Engineer: The surface this binder covers is a helical, largely hydrophobic patch on a carboxymuconolactone decarboxylase-like domain-containing protein from Bacillaceae.

The target sequence is: MKEAKDQGWALVAKLMKEEENLAVESGENGYTGLNGKFLTLLSIAVFVTNGDERALRQQFEAALLSGISVQEMMEAIQHCALLNGFPPSLKAMSLLKEVVDDQ

The starting minibinder, 86 residues long, is: SSSMSVLIYYEEDNDEENAEDLAEFFRERGVDAEVVITEDGEYAVEGVDKLGDNMLDALEELHEEKPNMTPFFAYEDGTFNIEIRI

Modelled complex:
Amino acid sequence: MKEAKDQGWALVAKLMKEEENLAVESGENGYTGLNGKFLTLLSIAVFVTNGDERALRQQFEAALLSGISVQEMMEAIQHCALLNGFPPSLKAMSLLKEVVDDQ
Amino acid sequence: SSSMSVLIYYEEDNDEENAEDLAEFFRERGVDAEVVITEDGEYAVEGVDKLGDNMLDALEELHEEKPNMTPFFAYEDGTFNIEIRI
């Protein structure tokens, strides 16, 4: 009885800590359901789609600094090709290579 | 620095003659292109290591004629790999 109560309280404390960590990960933008990685990849997709090369280059640089892999960014660009058509994604790939080379 | 590999090939009617015609399309537009044989035994055009303005312009022109072109992107061992299936 006493041990079960203590284990129940420990579970509650663990869940509260996990919820706090999620809030910290999304707190920079005020979101509770999206984390910084998803927001960065979403921003990349928007800038690929509308052809904003300056913003796209800045997002690639920020993504690399935050630990997002080149493969993950390439997969986002490829998904844009499926939705938007091929040519904007090729330009995005050329820009990504330039950013990677500049690092 | 990174490197880039660009391969372009037909999914259907893939033969050496069609691949050479495709390579000539790129060469006429200032792209350094050659026909290679892939690991799967298909004939492909290899664009030498870049997406410069000539290659981008040529691919956009080709896409207008073949809008179902399908790209596949991968990054492996410091190399950007682009395959384009037409």

How do they meet?

Analyst: Every structure and binding outcome here is computed, and none is measured. The binder's strands 4 and 5 lie across the patch, helix 2 sits against target F86, P87 and L90, and the N-terminus reaches target K97 and D101. Each variant carries swaps in the binder and is compared with the parent sequence, the best design up to that point.

Engineer: Does the S2T and L59R variant bind more tightly than the start?

Analyst: No, predicted binding is weaker. Binder S2 hydrogen-bonds to target K97 and D101, and L59 in helix 2 rests on target L90. Arginine probably suits that greasy contact poorly, but the variant cannot be placed reliably, and either swap could be responsible.

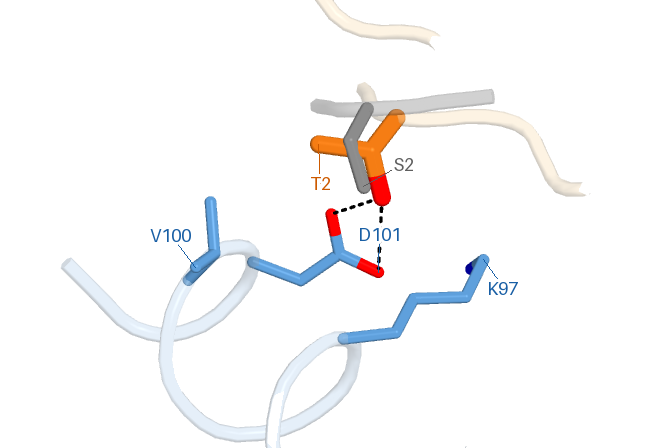
S2T beside target K97, V100 and D101, with the old side chain gray, the new one orange and target residues blue. Each close-up shows one of several predicted models, with close polar atoms joined by dashes; the text goes by what most predictions agree on, which may be fewer bonds.

Engineer: Would a variant with Y75E and F80Y lose grip?

Analyst: Yes, its grip is expected to loosen. Y75 on strand 4 covers target V70 and M74, while F80 on strand 5 nestles among target V70, M74, M93, L96, K97 and V100. No dependable pose emerges, though a charge and a hydroxyl may be costly to bury there.

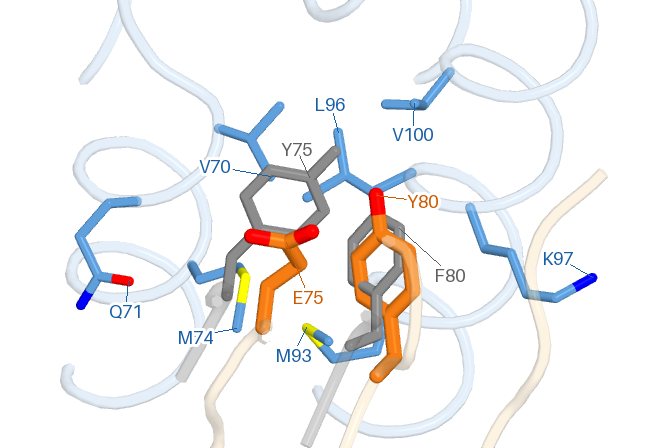
F80Y and Y75E near target V70, M74, M93 and V100.

Engineer: Is A74S an upgrade?

Analyst: No, it's a predicted sideways move. This strand 4 alanine only grazes target Q71 and M74, and serine grazes just the methionine, so little seems to be at stake.

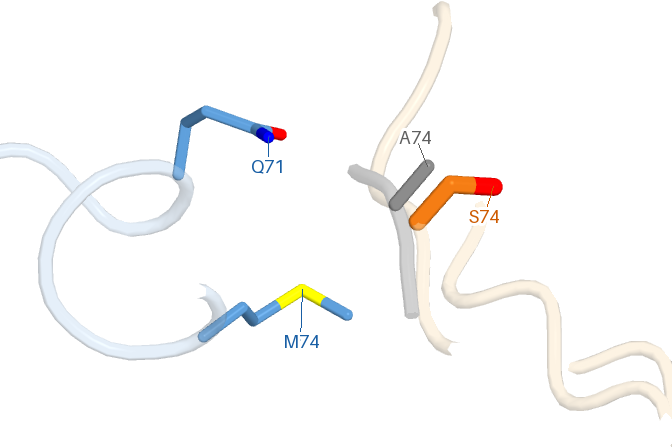
A74S beside target Q71 and M74.

Engineer: How would you tag F80S with I82Y: better, worse or tie?

Analyst: Far worse, by prediction, with no trustworthy pose. Serine cannot fill the space of binder F80, and tyrosine may crowd the spot where its strand 5 neighbor I82 meets target M93. The two effects can't be separated.

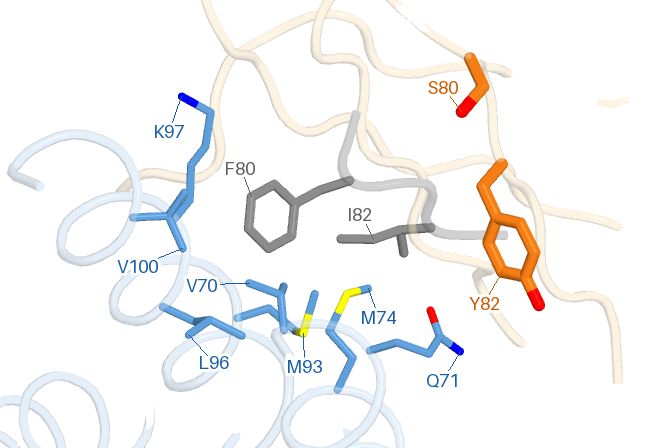
F80S and I82Y laid onto the parent's pose, near target M74, M93 and L96.

Engineer: What is the net effect of I84K?

Analyst: A large loss in predicted binding. I84 on strand 5 lies against target F86. The variant has no reliable placement, but the likely trouble is a charged, flexible side chain where that ring needs a hydrophobic partner.

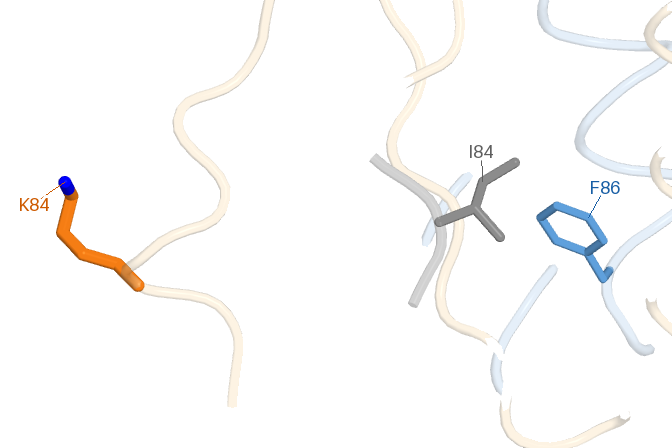
I84K laid onto the parent's pose, beside target F86.

Engineer: Does F72T bind more tightly?

Analyst: No, modelled binding is essentially unchanged. Either side chain at this strand 4 position merely brushes target Q78, so the ring appears dispensable.

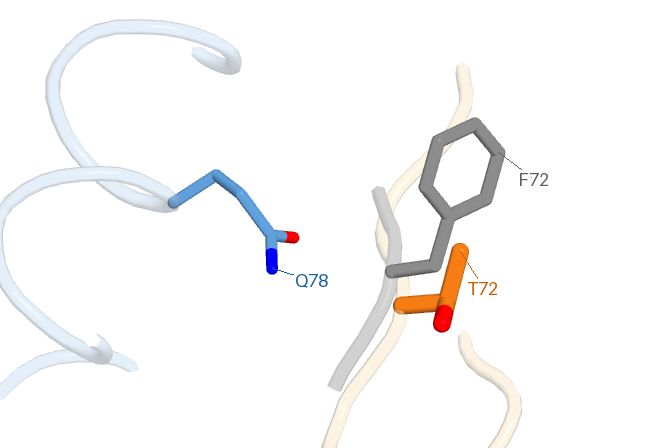
F72T beside target Q78.

Engineer: Would L51D with H63N lose grip?

Analyst: No, its predicted grip tightens greatly, and it becomes the parent sequence. Binder loop residue L51 only skims target L90, M93 and S94, whereas aspartate there makes a backbone hydrogen bond to target K97. In helix 2, N63 keeps the histidine's contact with target F86 but not P87. Elsewhere, binder L56 gains target S94 and binder F73 gains target F86, while some other contacts drop away. The loop may settle better without leucine, though neither swap is isolated.

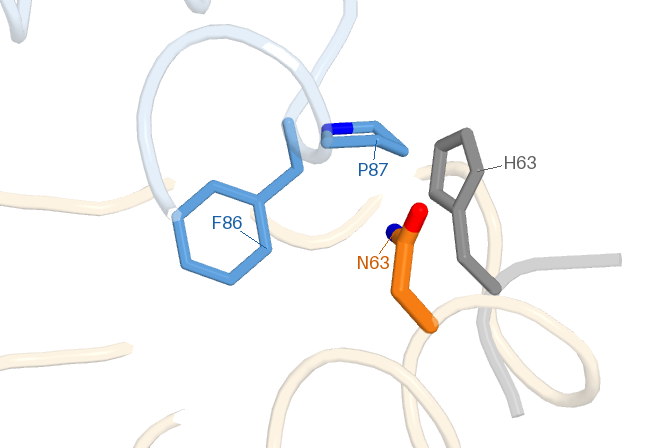
H63N beside target F86 and P87.

Engineer: Is E60L with A74S an upgrade on that?

Analyst: Yes, it's a predicted upgrade, and both swaps carry forward. E60 in helix 2 hardly reaches target L90, but leucine lies against target P87, L90 and K91, and binder M4 and L56 add contacts too. Binder S74 stays peripheral. Since A74S alone ties in the earlier background, the gain probably comes from putting a hydrophobic side chain over a hydrophobic surface.

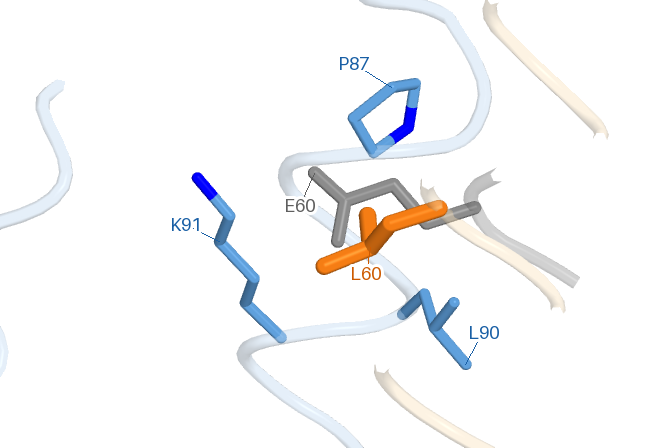
E60L beside target P87, L90 and K91.

Engineer: Better, worse or tie for L56V?

Analyst: Better in the predictions, so this is now the parent sequence. Leucine in helix 2 touches target L90, K91 and S94, while the smaller valine keeps only L90. The contacts don't explain the gain.

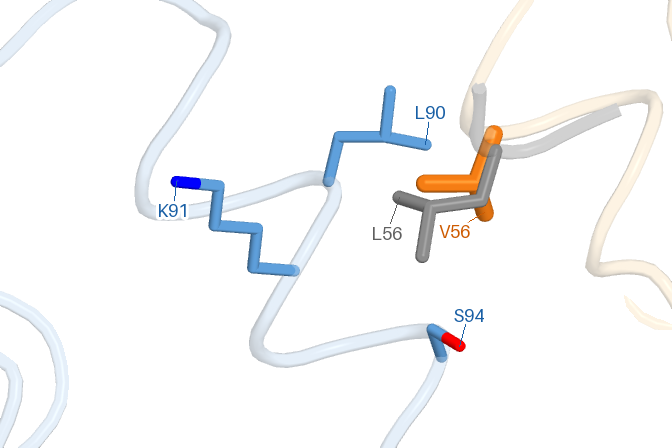
L56V beside target L90, K91 and S94.

Engineer: What is the net effect of F73T with Y75H?

Analyst: A large net loss in computed binding. F73 on strand 4 spans target M74, I77, Q78, F86, S89 and M93. Threonine adds hydrogen bonds to target M74 and Q78 but gives up I77, F86 and S89, and the binder's N-terminus loses packing too. Binder H75 keeps the tyrosine's contacts with target V70 and Q71. That points toward the missing phenylalanine, without proving it, and the new hydrogen bonds evidently don't compensate.

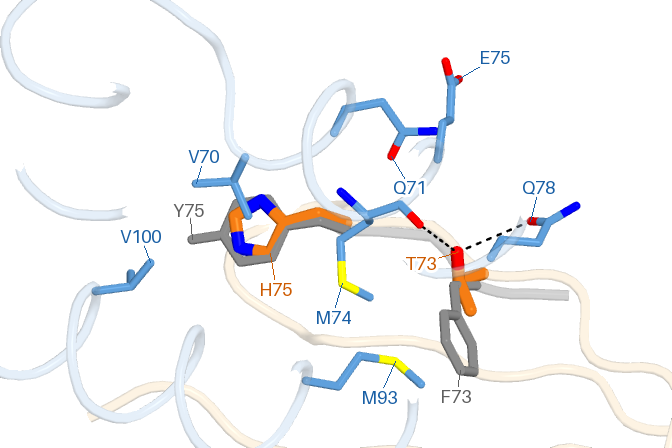
F73T and Y75H near target V70, Q71, M74, Q78 and M93.

Engineer: Does F80W bind more tightly than the parent sequence?

Analyst: No, binding is predicted to be weaker. Tryptophan meets the same target residues as phenylalanine, but binder S2 and M4 lose their packing against target K97, and S2 loses its backbone hydrogen bond to target D101. The larger ring may nudge the N-terminus away.

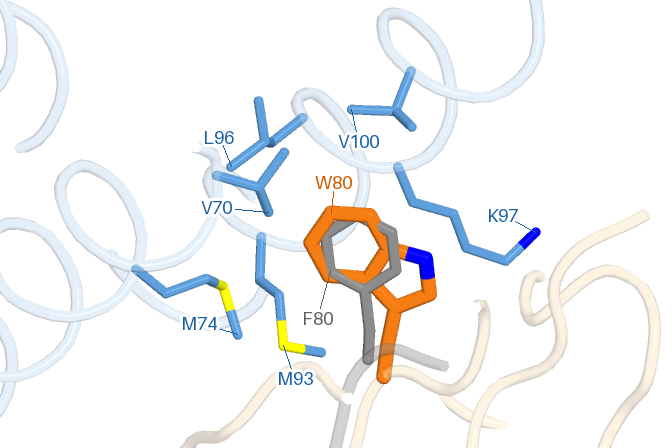
F80W among target V70, M74, M93, L96, K97 and V100.

Engineer: Would D51A with T70I loosen the grip?

Analyst: No, the modelled grip stays about the same, so the parent sequence stands. Alanine preserves the loop's backbone hydrogen bond to target K97, suggesting that the charge is unnecessary. Binder position 70, on strand 4, has no lasting target contact with either side chain.

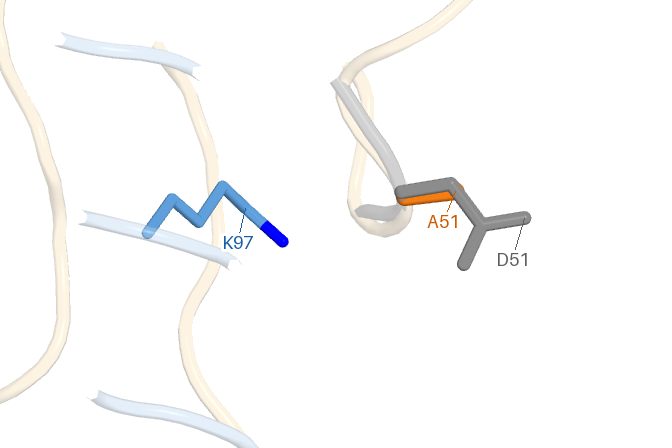
D51A beside target K97.

Engineer: Is S3E an upgrade?

Analyst: No, it's computed as a sideways move. Glutamate could in principle pair with target K97, but from this strand 1 position it makes only glancing contact, as serine does.

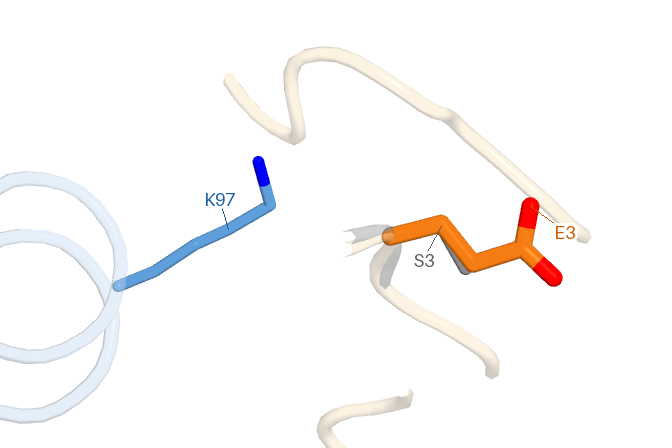
S3E beside target K97.

Engineer: Which tag fits N63Y with F73A: better, worse or tie?

Analyst: Worse, as modelled. Binder Y63 still meets target F86 and P87, as asparagine does in the current parent. Binder A73 keeps the backbone hydrogen bond to target Q78, but its packing shrinks to target M93 alone. The vacated space is the likelier cause, although binder D53 also comes near the like-charged target E98.

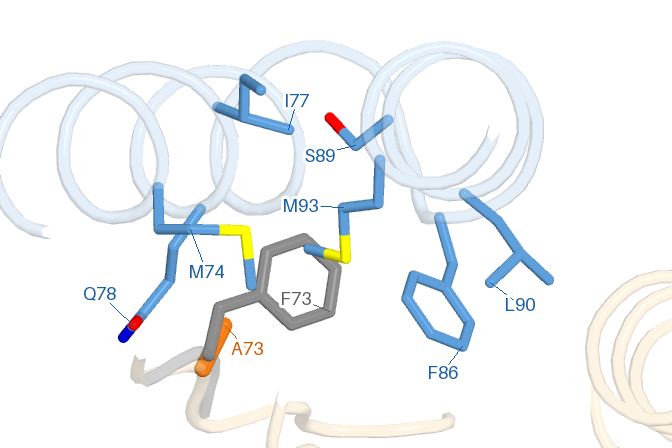
F73A among target M74, I77, Q78, F86, S89 and M93.

Engineer: What is the net effect of S3Y with F72Y?

Analyst: Essentially none on predicted binding. Binder Y3 only skims target K97. Binder F72 rests against target Q78 in this parent, and tyrosine touches it more lightly. Both positions seem marginal to the interface.

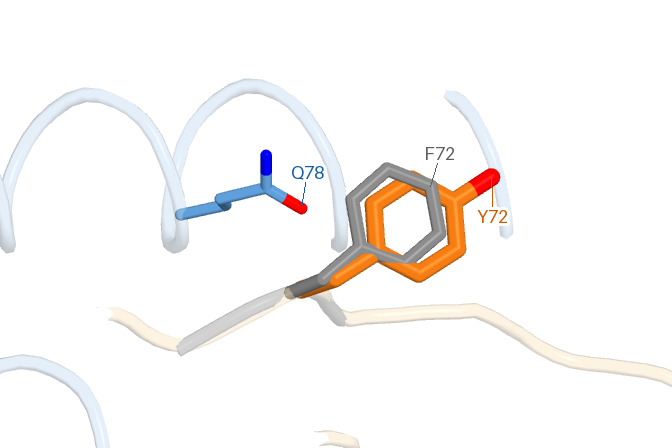
F72Y beside target Q78.

Engineer: Does K50D with N63H bind more tightly?

Analyst: No, expected binding hardly changes. Binder loop position 50 holds target K97 through a backbone hydrogen bond that survives the charge reversal. Histidine in helix 2 covers target F86 and P87, just as asparagine does.

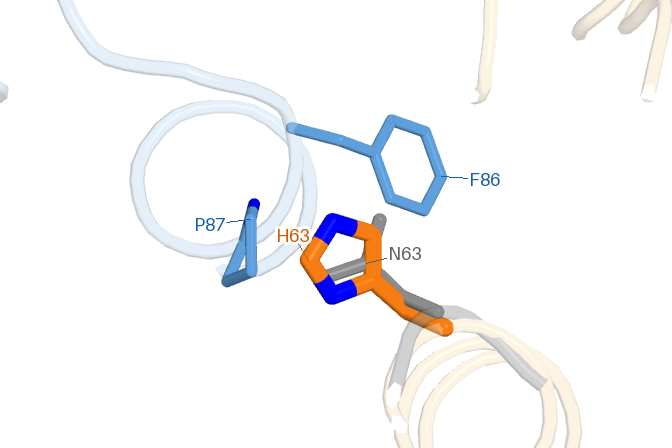
N63H beside target F86 and P87.

Engineer: Would D51Q lose grip?

Analyst: No, its predicted grip stays about the same. Glutamine retains the backbone hydrogen bond to target K97, again suggesting that the main chain does the work in this loop.

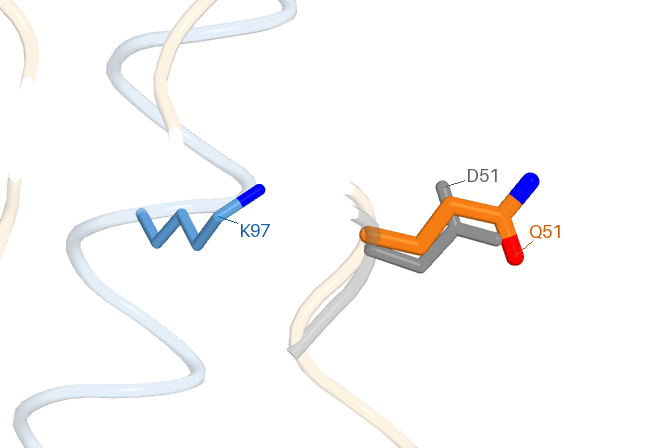
D51Q beside target K97.

Engineer: Is D51A with N63H an upgrade?

Analyst: No, the prediction is a sideways move. The bond to target K97 and the packing against target F86 and P87 all persist. Since histidine returns at no apparent cost, the earlier gain from L51D with H63N may owe most to removing the leucine.

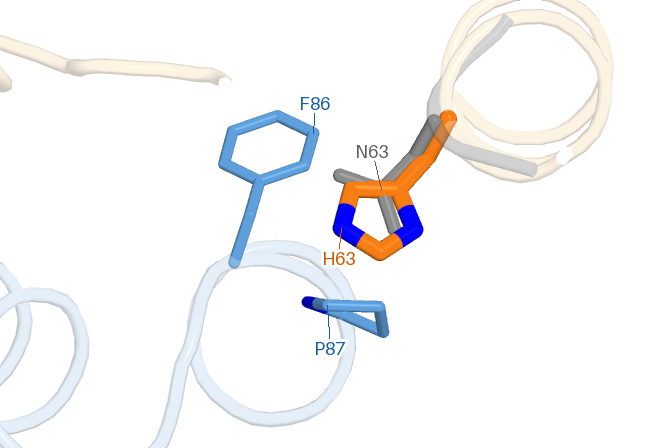
N63H with target F86 and P87.

Engineer: Better, worse or tie for Y75W with F80L?

Analyst: Far worse, according to the prediction. Binder L80 retains only target M93 and K97. Binder W75 spreads onto target M74, K97 and V100 but loses the backbone hydrogen bond to target Q71, and binder M4 and K50 let go of target K97. Tryptophan may be shifting into the space phenylalanine leaves, at the expense of its own anchor, but neither swap can be blamed alone.

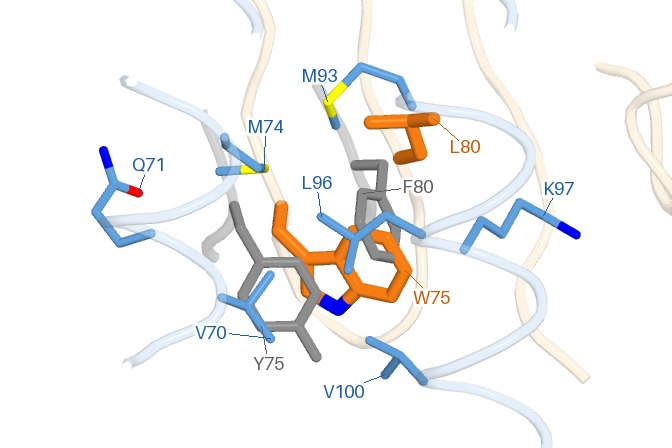
F80L and Y75W near target V70, Q71, M74, M93, K97 and V100.

Engineer: Which design ranks highest overall?

Analyst: The one carrying L51D, L56V, E60L, H63N and A74S. It has a confidently modelled interface and is predicted to bind far better than the start.

Its sequence is: SSSMSVLIYYEEDNDEENAEDLAEFFRERGVDAEVVITEDGEYAVEGVDKDGDNMVDALLELNEEKPNMTPFFSYEDGTFNIEIRI

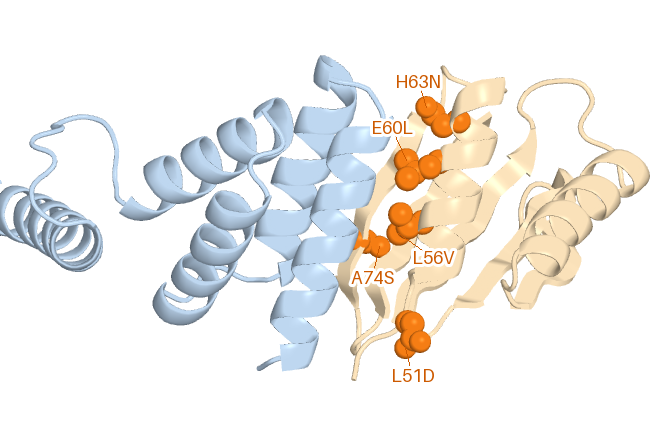
The whole final complex, with the target pale blue, the binder pale orange and side chains that differ from the start as orange spheres.

Engineer: So what does this target want from a binder?

Analyst: The predictions favor a hydrophobic center built on phenylalanines at binder positions 73 and 80, the first reaching target I77, F86 and S89, the second target V70, L96 and V100, and both sharing target M74 and M93. Around them, they favor isoleucine at binder 84 against target F86, and a nonpolar face on helix 2, with V56, L59 and L60 over target L90.

At the edges, the favored design has backbone hydrogen bonds from binder Y75 to target Q71, and from binder S2, K50 and D51 to target K97. Binder position 51 accepts aspartate, alanine or glutamine, 63 accepts asparagine or histidine, and 3, 50, 70, 72 and 74 tolerate the swaps tried.

The predictions argue against lysine at binder 84 and tryptophan at 80. Less certainly, because those swaps come in pairs, they also argue against leucine at 51, charges at 59, 60 or 75, and shrinking either central phenylalanine, even in exchange for extra hydrogen bonds.